Our target is phage shock protein E from Chitinophagaceae, or possibly one domain of it. The site is a mostly helical surface with a few loop residues, and our binder is a nanobody.

The target sequence: MKTIQEIINSGEAMVIDVRTSSEFSIAHYPDAINIPLDELPKHLDQLKGSNKSIILYCRSGNRSGIGMNFLHQQGLKDVYNGGGLSDMLQYKN

The starting nanobody: QVQLVESGGGLVQAGGSLRLSCAASGSTFSIYFMGWYRQAPGKERELVAAIISSSGVAYYADSVKGRFTISRDNAKNTVYLQMNSLKPEDTAVYYCAADSTVGSAQYWGQGTQVTVSS

Modelled complex:
């Protein structure tokens, strides 16, 4: 089982912020891609095609938990819940 | 502040149905989603269903797909959980939750007991 820190250290993770675009514009994890939670279904082909480990985060981990479960249901197994933005910013890079 | 009030829990036989309601009041304009979580004795709280306020997009746990339906009445700031084909393993305390983009990150109701007997 990979940890969030190990995935970030790999340098090949896709970090997705599932918060609103307004929240994202104020502050976000460096190089994160913003896909609001309700837009995740529209981006399935992109996410499946990437072959990268996916880390989702939000404000506190709730939206990203829902998103992770959804992507797992769609067959993407290498998807992780990074918690909130503050949790993500504490990982060493 | 947001207050959440659940109703509709109770005792029902396996195969039966219940409808849960959760009414939100207070500073509801910033609520991004509302949903239902449940917790059975000795288990962790788990997501059951969530619905995004603006778009109506719904998400479900695998264990309830096809049996439960979440819906929202935007005018009343109320979400419903229609629970059909109930099984004993659905027995739990069901909690309404709301996630906000401002203030506290998440608000919870007091919970309502659902008990499914065989």
């Amino acid at each position: 089982m990979k940890t969030i820190q190990e995935i970030i250290n790999s340098g090949e993770a896709m970090v997705i912020d599932v918060r609103t675009s307004s929240e994202f514009s104020i502050a976000h994890y460096p190089d994160a891609i913003n896909i609001p939670l309700d837009e995740l279904p529209k981006h399935l082909d992109q996410l499946k095609g990437s072959n990268k480990s996916i880390i989702l985060y939000c404000r506190s981990g709730n939206r990203s938990g829902i998103g992770m479960n959804f992507l797992h249901q769609q067959g993407l197994k290498d998807v992780y819940n990074g918690g909130g933005l503050s949790d993500m910013l504490q990982y060493k890079n | 502040q947001v207050q959440l009030v659940e109703s509709g829990g109770g005792l029902v036989q396996a195969g039966g149905s219940l409808r849960l309601s959760c009414a939100a009041s207070g500073s509801t304009f910033s609520i991004y989603f509302m949903g239902w979580y449940r917790q059975a004795p000795g288990k962790e709280r788990e997501l059951v269903a969530a619905i995004i306020s603006s778009s109506g997009v719904a998400y479900y746990a695998d264990s309830v797909k096809g049996r439960f339906t979440i819906s929202r009445d935007n005018a009343k700031n109320t979400v419903y959980l229609q629970m059909n084909s109930l099984k004993p393993e659905d027995t739990a305390v069901y909690y309404c939750a709301a996630d906000s983009t401002v203030g506290s990150a998440q608000y919870w109701g007091q919970g309502t007991q659902v008990t499914v007997s065989s």

Numbering runs sequentially along each chain, without an antibody scheme. The target offers hydrophobic L37, I66 and F70, acidic E23 and D38, basic R59 and R63, and polar T20, N62 and Q73. Every structure and outcome here comes from a prediction model, and real binding may differ. Mutations are always in the binder, and we compare each mutant with the working design, the best so far.

Does the Y59W, A105M mutant gain or lose affinity? It is predicted to lose a great deal. In CDR2, Y59 rests against target L37, I66 and F70 and hydrogen-bonds to L37's backbone, while A105 in CDR3 only grazes the target. Tryptophan may be too bulky, but the mutant cannot be placed reliably, so we cannot tell.

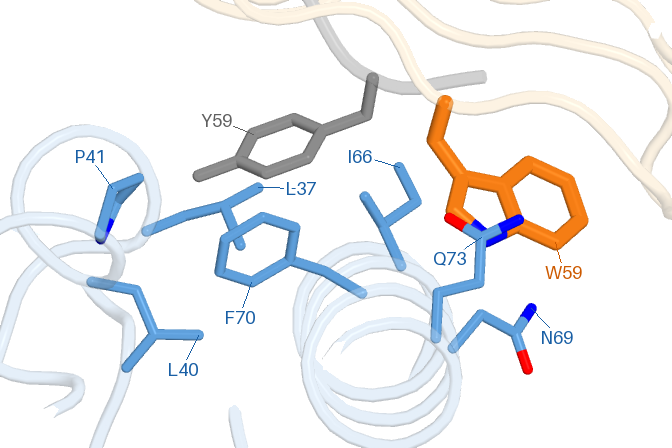
Y59W near target L37, I66 and F70, with the old side chain gray, the new one orange and target residues blue. Only one of the repeated predictions is pictured each time, with dashes for its possible hydrogen bonds; only those that persist from model to model count as bonds in the text.

Is S55M a gain, a loss or a wash? A large predicted loss. This CDR2 serine hydrogen-bonds to target D38, and with methionine no convincing complex emerges. Presumably a long, nonpolar side chain is a poor partner for that carboxylate.

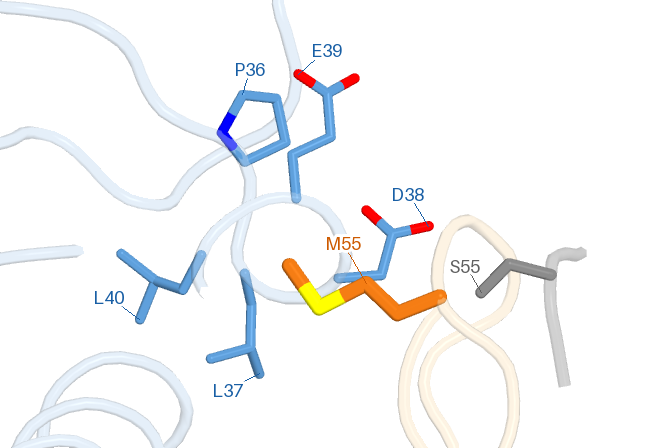
S55M overlaid on the earlier pose, near target L37 and D38.

Would Y32F with D99R hurt the binder's grip? Yes, it is expected to weaken sharply. Y32 in CDR1 lies against target T20, L37 and R63, and D99 in CDR3 hydrogen-bonds to target N62. The new contacts are uncertain, though the target's arginines could plausibly repel another arginine.

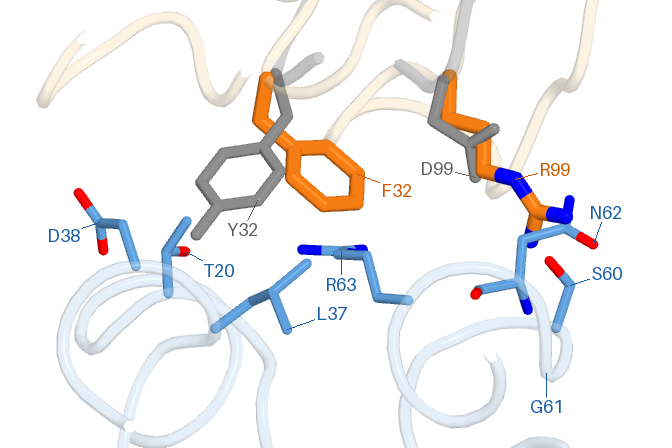
Y32F and D99R overlaid on the earlier pose, near target T20, N62 and R63.

How does Y32L affect the bound state? Its predicted stability hardly changes. Leucine gives up the ring's packing and merely brushes target T20, E23 and R63, which suggests that this packing is dispensable. We keep tyrosine.

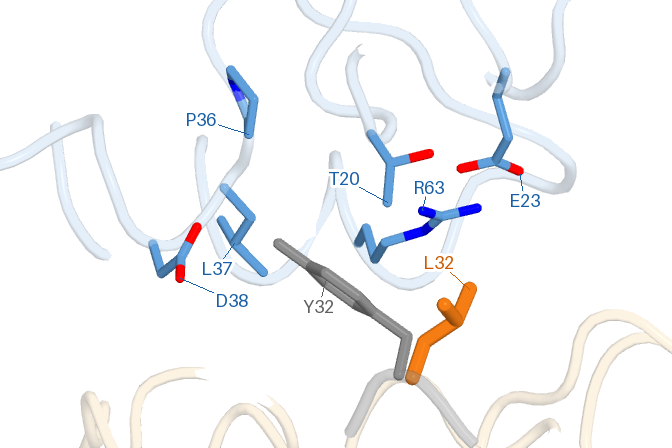
Y32L near target T20, E23 and R63.

Does affinity rise or fall with Y32H and Y59L? Predicted affinity falls steeply. Both tyrosines touch target L37, and replacing them leaves no dependable pose. Leucine may cover the hydrophobic patch less well than a ring, but we cannot separate the two mutations.

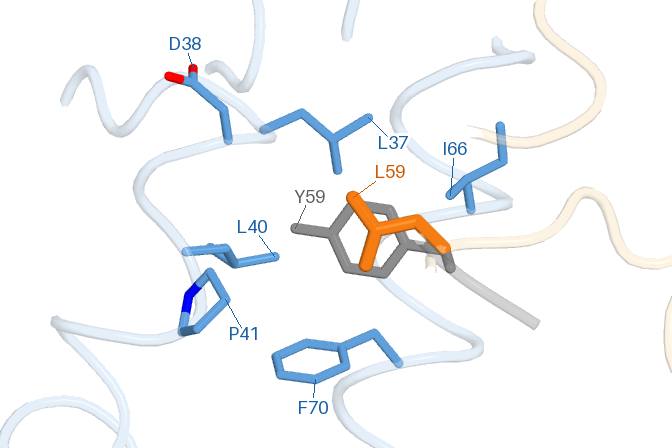
Y59L near target L37, I66 and F70.

What about Q106F: gain, loss or wash? A large predicted gain. This CDR3 position trades a hydrogen bond to target N62 for packing against it. Elsewhere, binder Y32 gains a hydrogen bond to target D38's backbone, and binder S104 settles against target R59. Perhaps the broad ring seats the whole interface better. This becomes the working design.

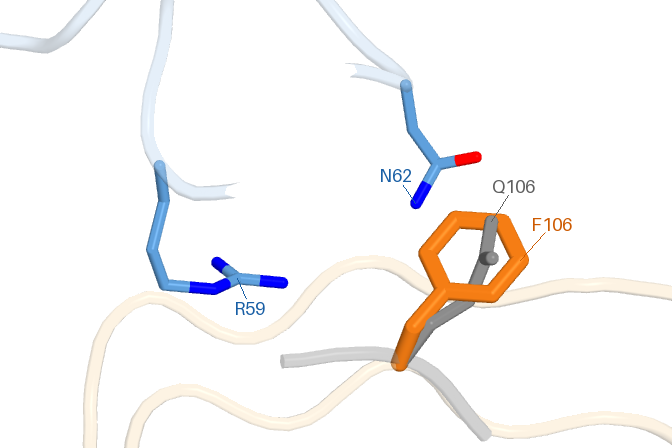
Q106F near target R59 and N62.

Would I52V with S53I loosen the grip? No, it is predicted to improve it. In CDR2, the shorter valine keeps contact with target D38 and loses L37, while position 53 has no consistent contact before or after. The contacts do not explain the gain, and both mutations carry forward.

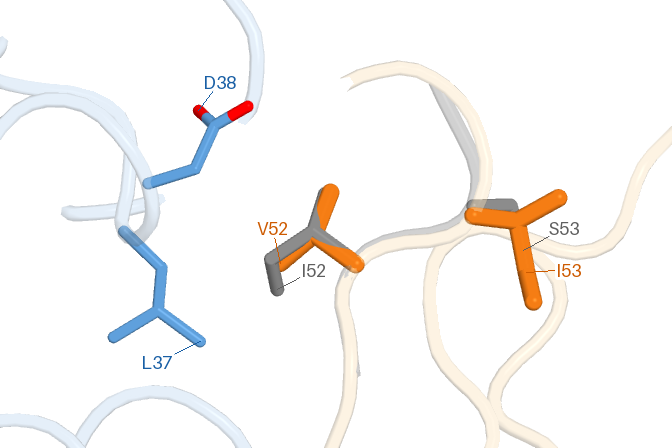
I52V and S53I near target L37 and D38.

What does A50V do to the bound state? As modelled, it is about equally stable. Valine turns a glancing CDR2 contact with target I66 into real packing, but binder S100 loses its backbone hydrogen bond to target R59. The effects may cancel, and alanine stays.

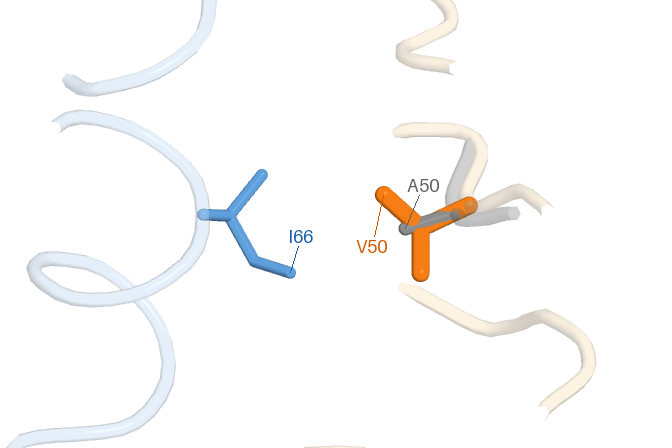
A50V near target I66.

Tell me, do Y32Q and V52K add affinity or cost it? They are predicted to cost a lot. By now Y32 hydrogen-bonds to both the backbone and side chain of target D38, which binder V52 also touches. Lysine might seem a natural partner for that acid, yet no trustworthy pose results. Lost packing could be the reason.

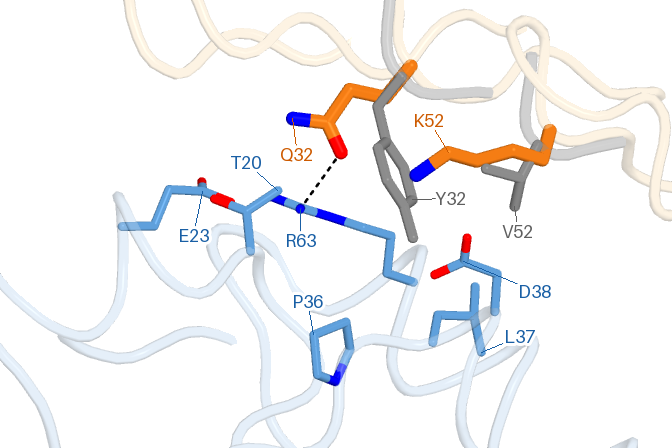
Y32Q and V52K near target L37, D38 and R63.

Gain, loss or wash for Y59I with D99N? A heavy computed loss. In the working design, D99 forms salt bridges with target R59 and R63. Asparagine removes that charge, while isoleucine removes the ring from the hydrophobic patch. Either could matter, and the mutant's placement is unresolved.

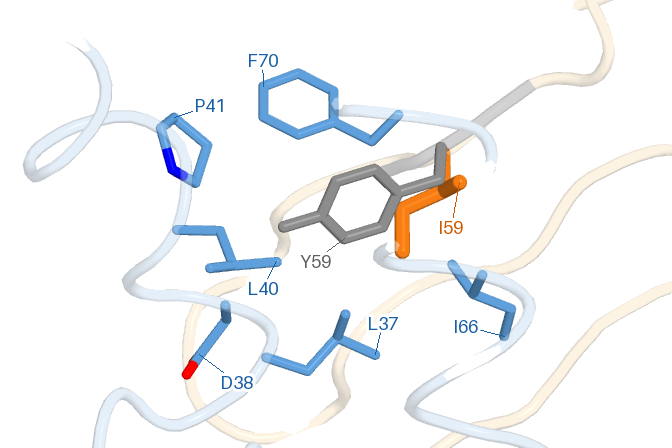
Y59I overlaid on the earlier pose, near target L37, I66 and F70.

Would S55D with V57P weaken binding? Yes, greatly, according to the prediction. Binder position 55 loses its hydrogen bond and steady contact with target D38, perhaps because two acids repel. Proline retains valine's contact with D38 and adds target P41, but may also constrain CDR2.

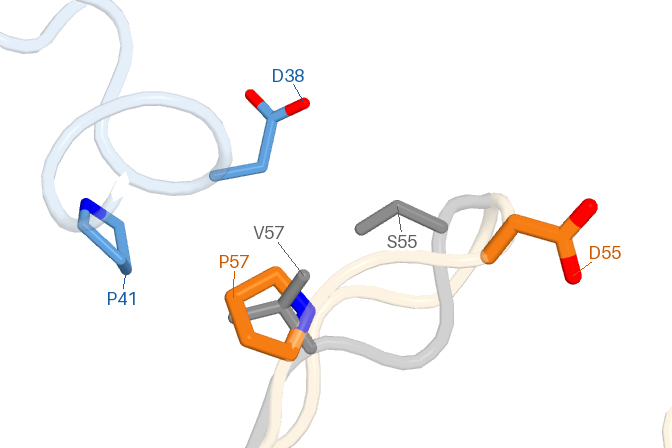
S55D and V57P near target D38 and P41.

How would you describe the effect of A105N on the complex? Predicted stability is essentially unaltered. Asparagine, like alanine, only skims target R59, so its amide apparently finds no useful partner. We leave it behind.

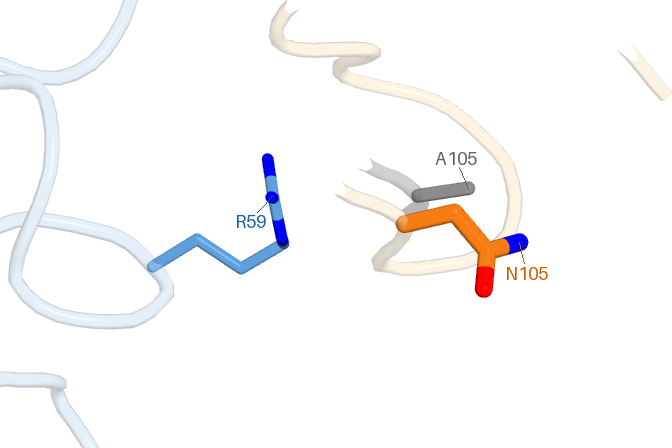
A105N near target R59.

Does the Y32I mutant gain or lose affinity? Neither; expected affinity is about the same. Isoleucine keeps the packing on target R63 but drops T20, L37 and the hydrogen bonds to D38. Binder V52 picks up contact with target L37, possibly compensating. Tyrosine stays.

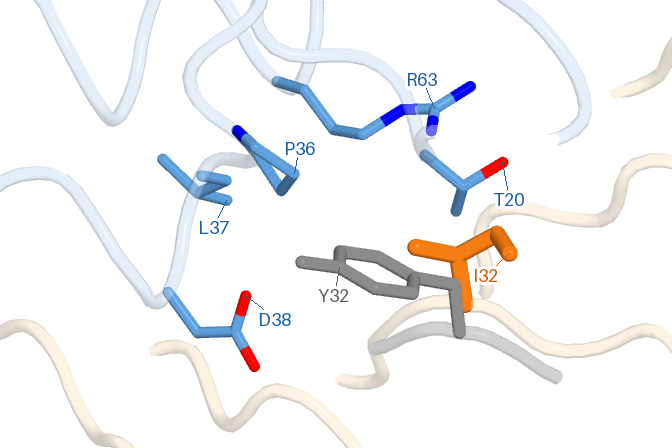
Y32I near target L37, D38 and R63.

A quick check on Y59V with F106S: gain, loss or wash? A large predicted loss. One binder ring leaves target L37, I66 and F70, another leaves target N62, and no reliable arrangement is found. The small replacements probably cannot cover those surfaces.

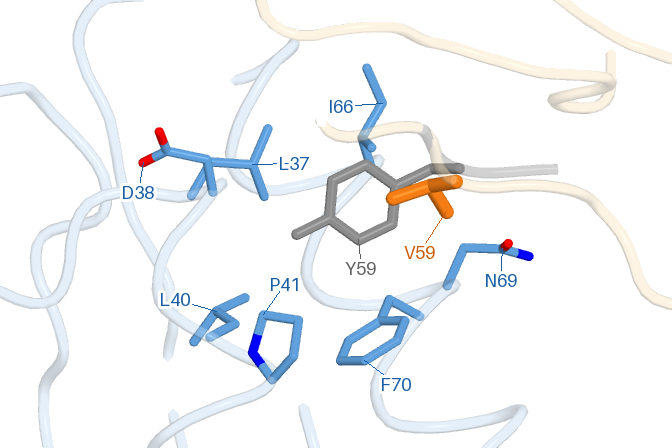
Y59V near target L37, I66 and F70.

Would S100Q with A105W hurt the grip? No, it is expected to hold roughly steady. In CDR3, position 100 loses its backbone hydrogen bond to target R59, and both new side chains only graze that arginine. Even tryptophan finds no more contact than alanine, and we adopt neither mutation.

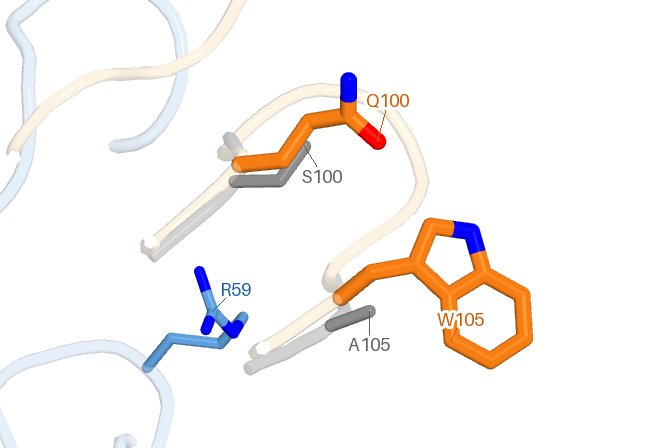
S100Q and A105W near target R59.

How does the bound state respond to S55N? Its computed stability is much the same. Asparagine preserves serine's hydrogen bond and packing with target D38, consistent with a preference for a compact, neutral donor here. We stay with serine.

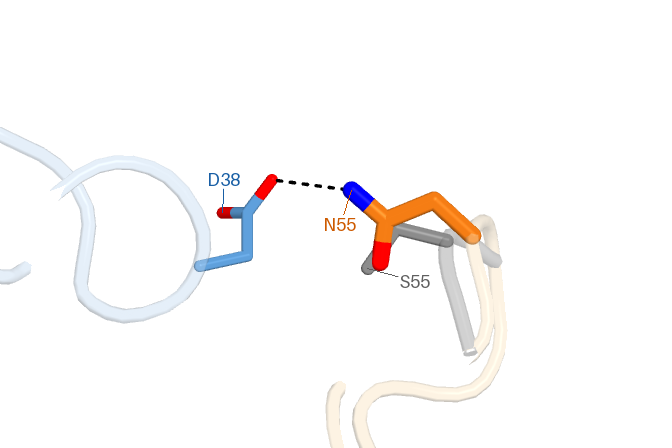
S55N near target D38.

Do F33Y and Y59F raise or lower affinity? They raise predicted affinity. The CDR1 ring at 33 still lies against target R63 and I66. Binder F59 gives up the hydrogen bond to target L37's backbone but still covers L37, I66 and F70, so the hydroxyl appears dispensable. The contacts do not reveal which mutation helps, and both join the working design.

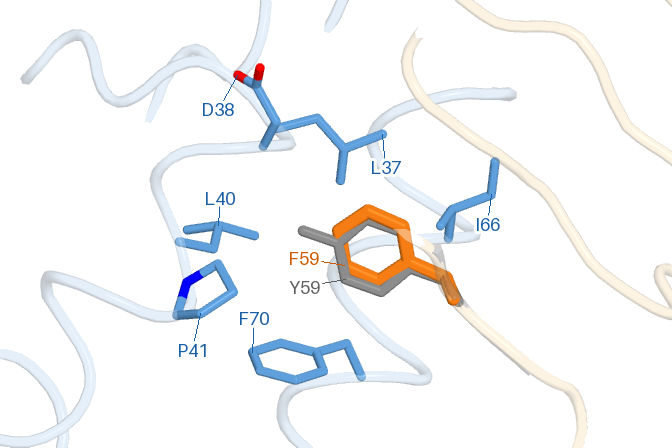
Y59F near target L37, I66 and F70.

Is T101E with A105W a gain, a loss or a wash? A predicted loss. T101 in CDR3 sits against target E23, and glutamate keeps that contact while bringing like charges together. Binder position 105 loses its faint touch on target R59, and binder Y32 loses its bond to target D38's backbone. Repulsion is a plausible cause, though T101E is not tested alone. We keep neither.

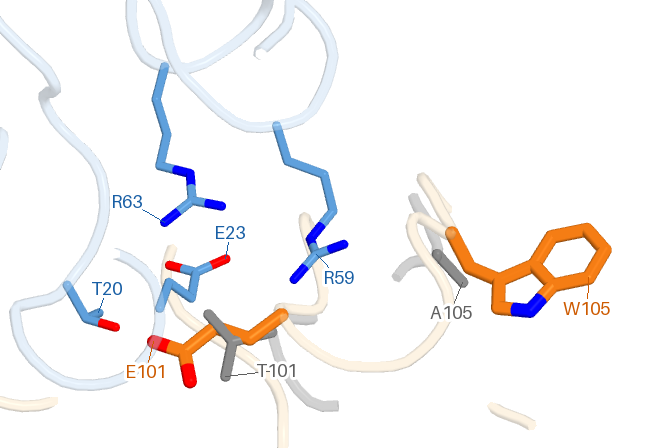
T101E and A105W near target E23 and R59.

The best design overall thus carries F33Y, I52V, S53I, Y59F and Q106F. It is predicted to bind far better than the start, with a confidently modelled interface.

Its sequence: QVQLVESGGGLVQAGGSLRLSCAASGSTFSIYYMGWYRQAPGKERELVAAIVISSGVAFYADSVKGRFTISRDNAKNTVYLQMNSLKPEDTAVYYCAADSTVGSAFYWGQGTQVTVSS

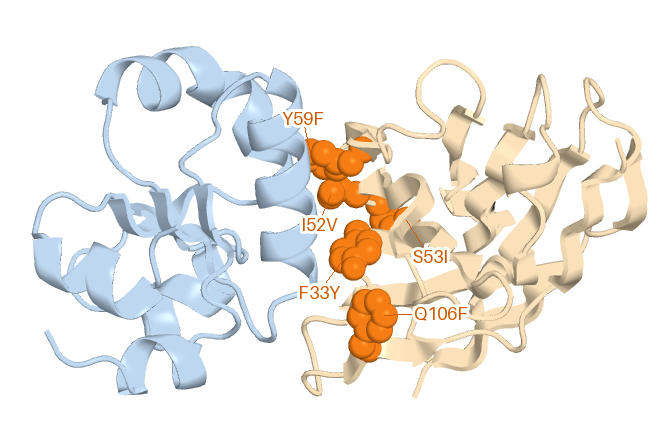
The final complex, with the target pale blue, the binder pale orange and side chains that differ from the start as orange spheres.

So what does this target want? The predictions favor phenylalanine at binder position 106 against target N62, the only gain traced to a single mutation. They also favor rings at binder 33, over target R63 and I66, and at binder 59, over target L37, I66 and F70. Phenylalanine or tyrosine suits 59; tryptophan and aliphatic residues fare poorly, though always alongside another mutation.

Around those rings, the favored binder has a small, neutral hydrogen-bond donor at 55 and valines at 52 and 57 facing target D38, with aspartate at 99 pairing with target R59 and R63. Its framework residues Y60 and D62 hydrogen-bond to target Q73, though no mutant tests them. Binder position 32 tolerates leucine or isoleucine, and extra bulk at 50 or 105 brings no predicted benefit. The predictions argue against methionine at 55 and, more tentatively because the mutations come in pairs, against like charges facing each other: an acid at binder 55 or 101, or arginine at 99.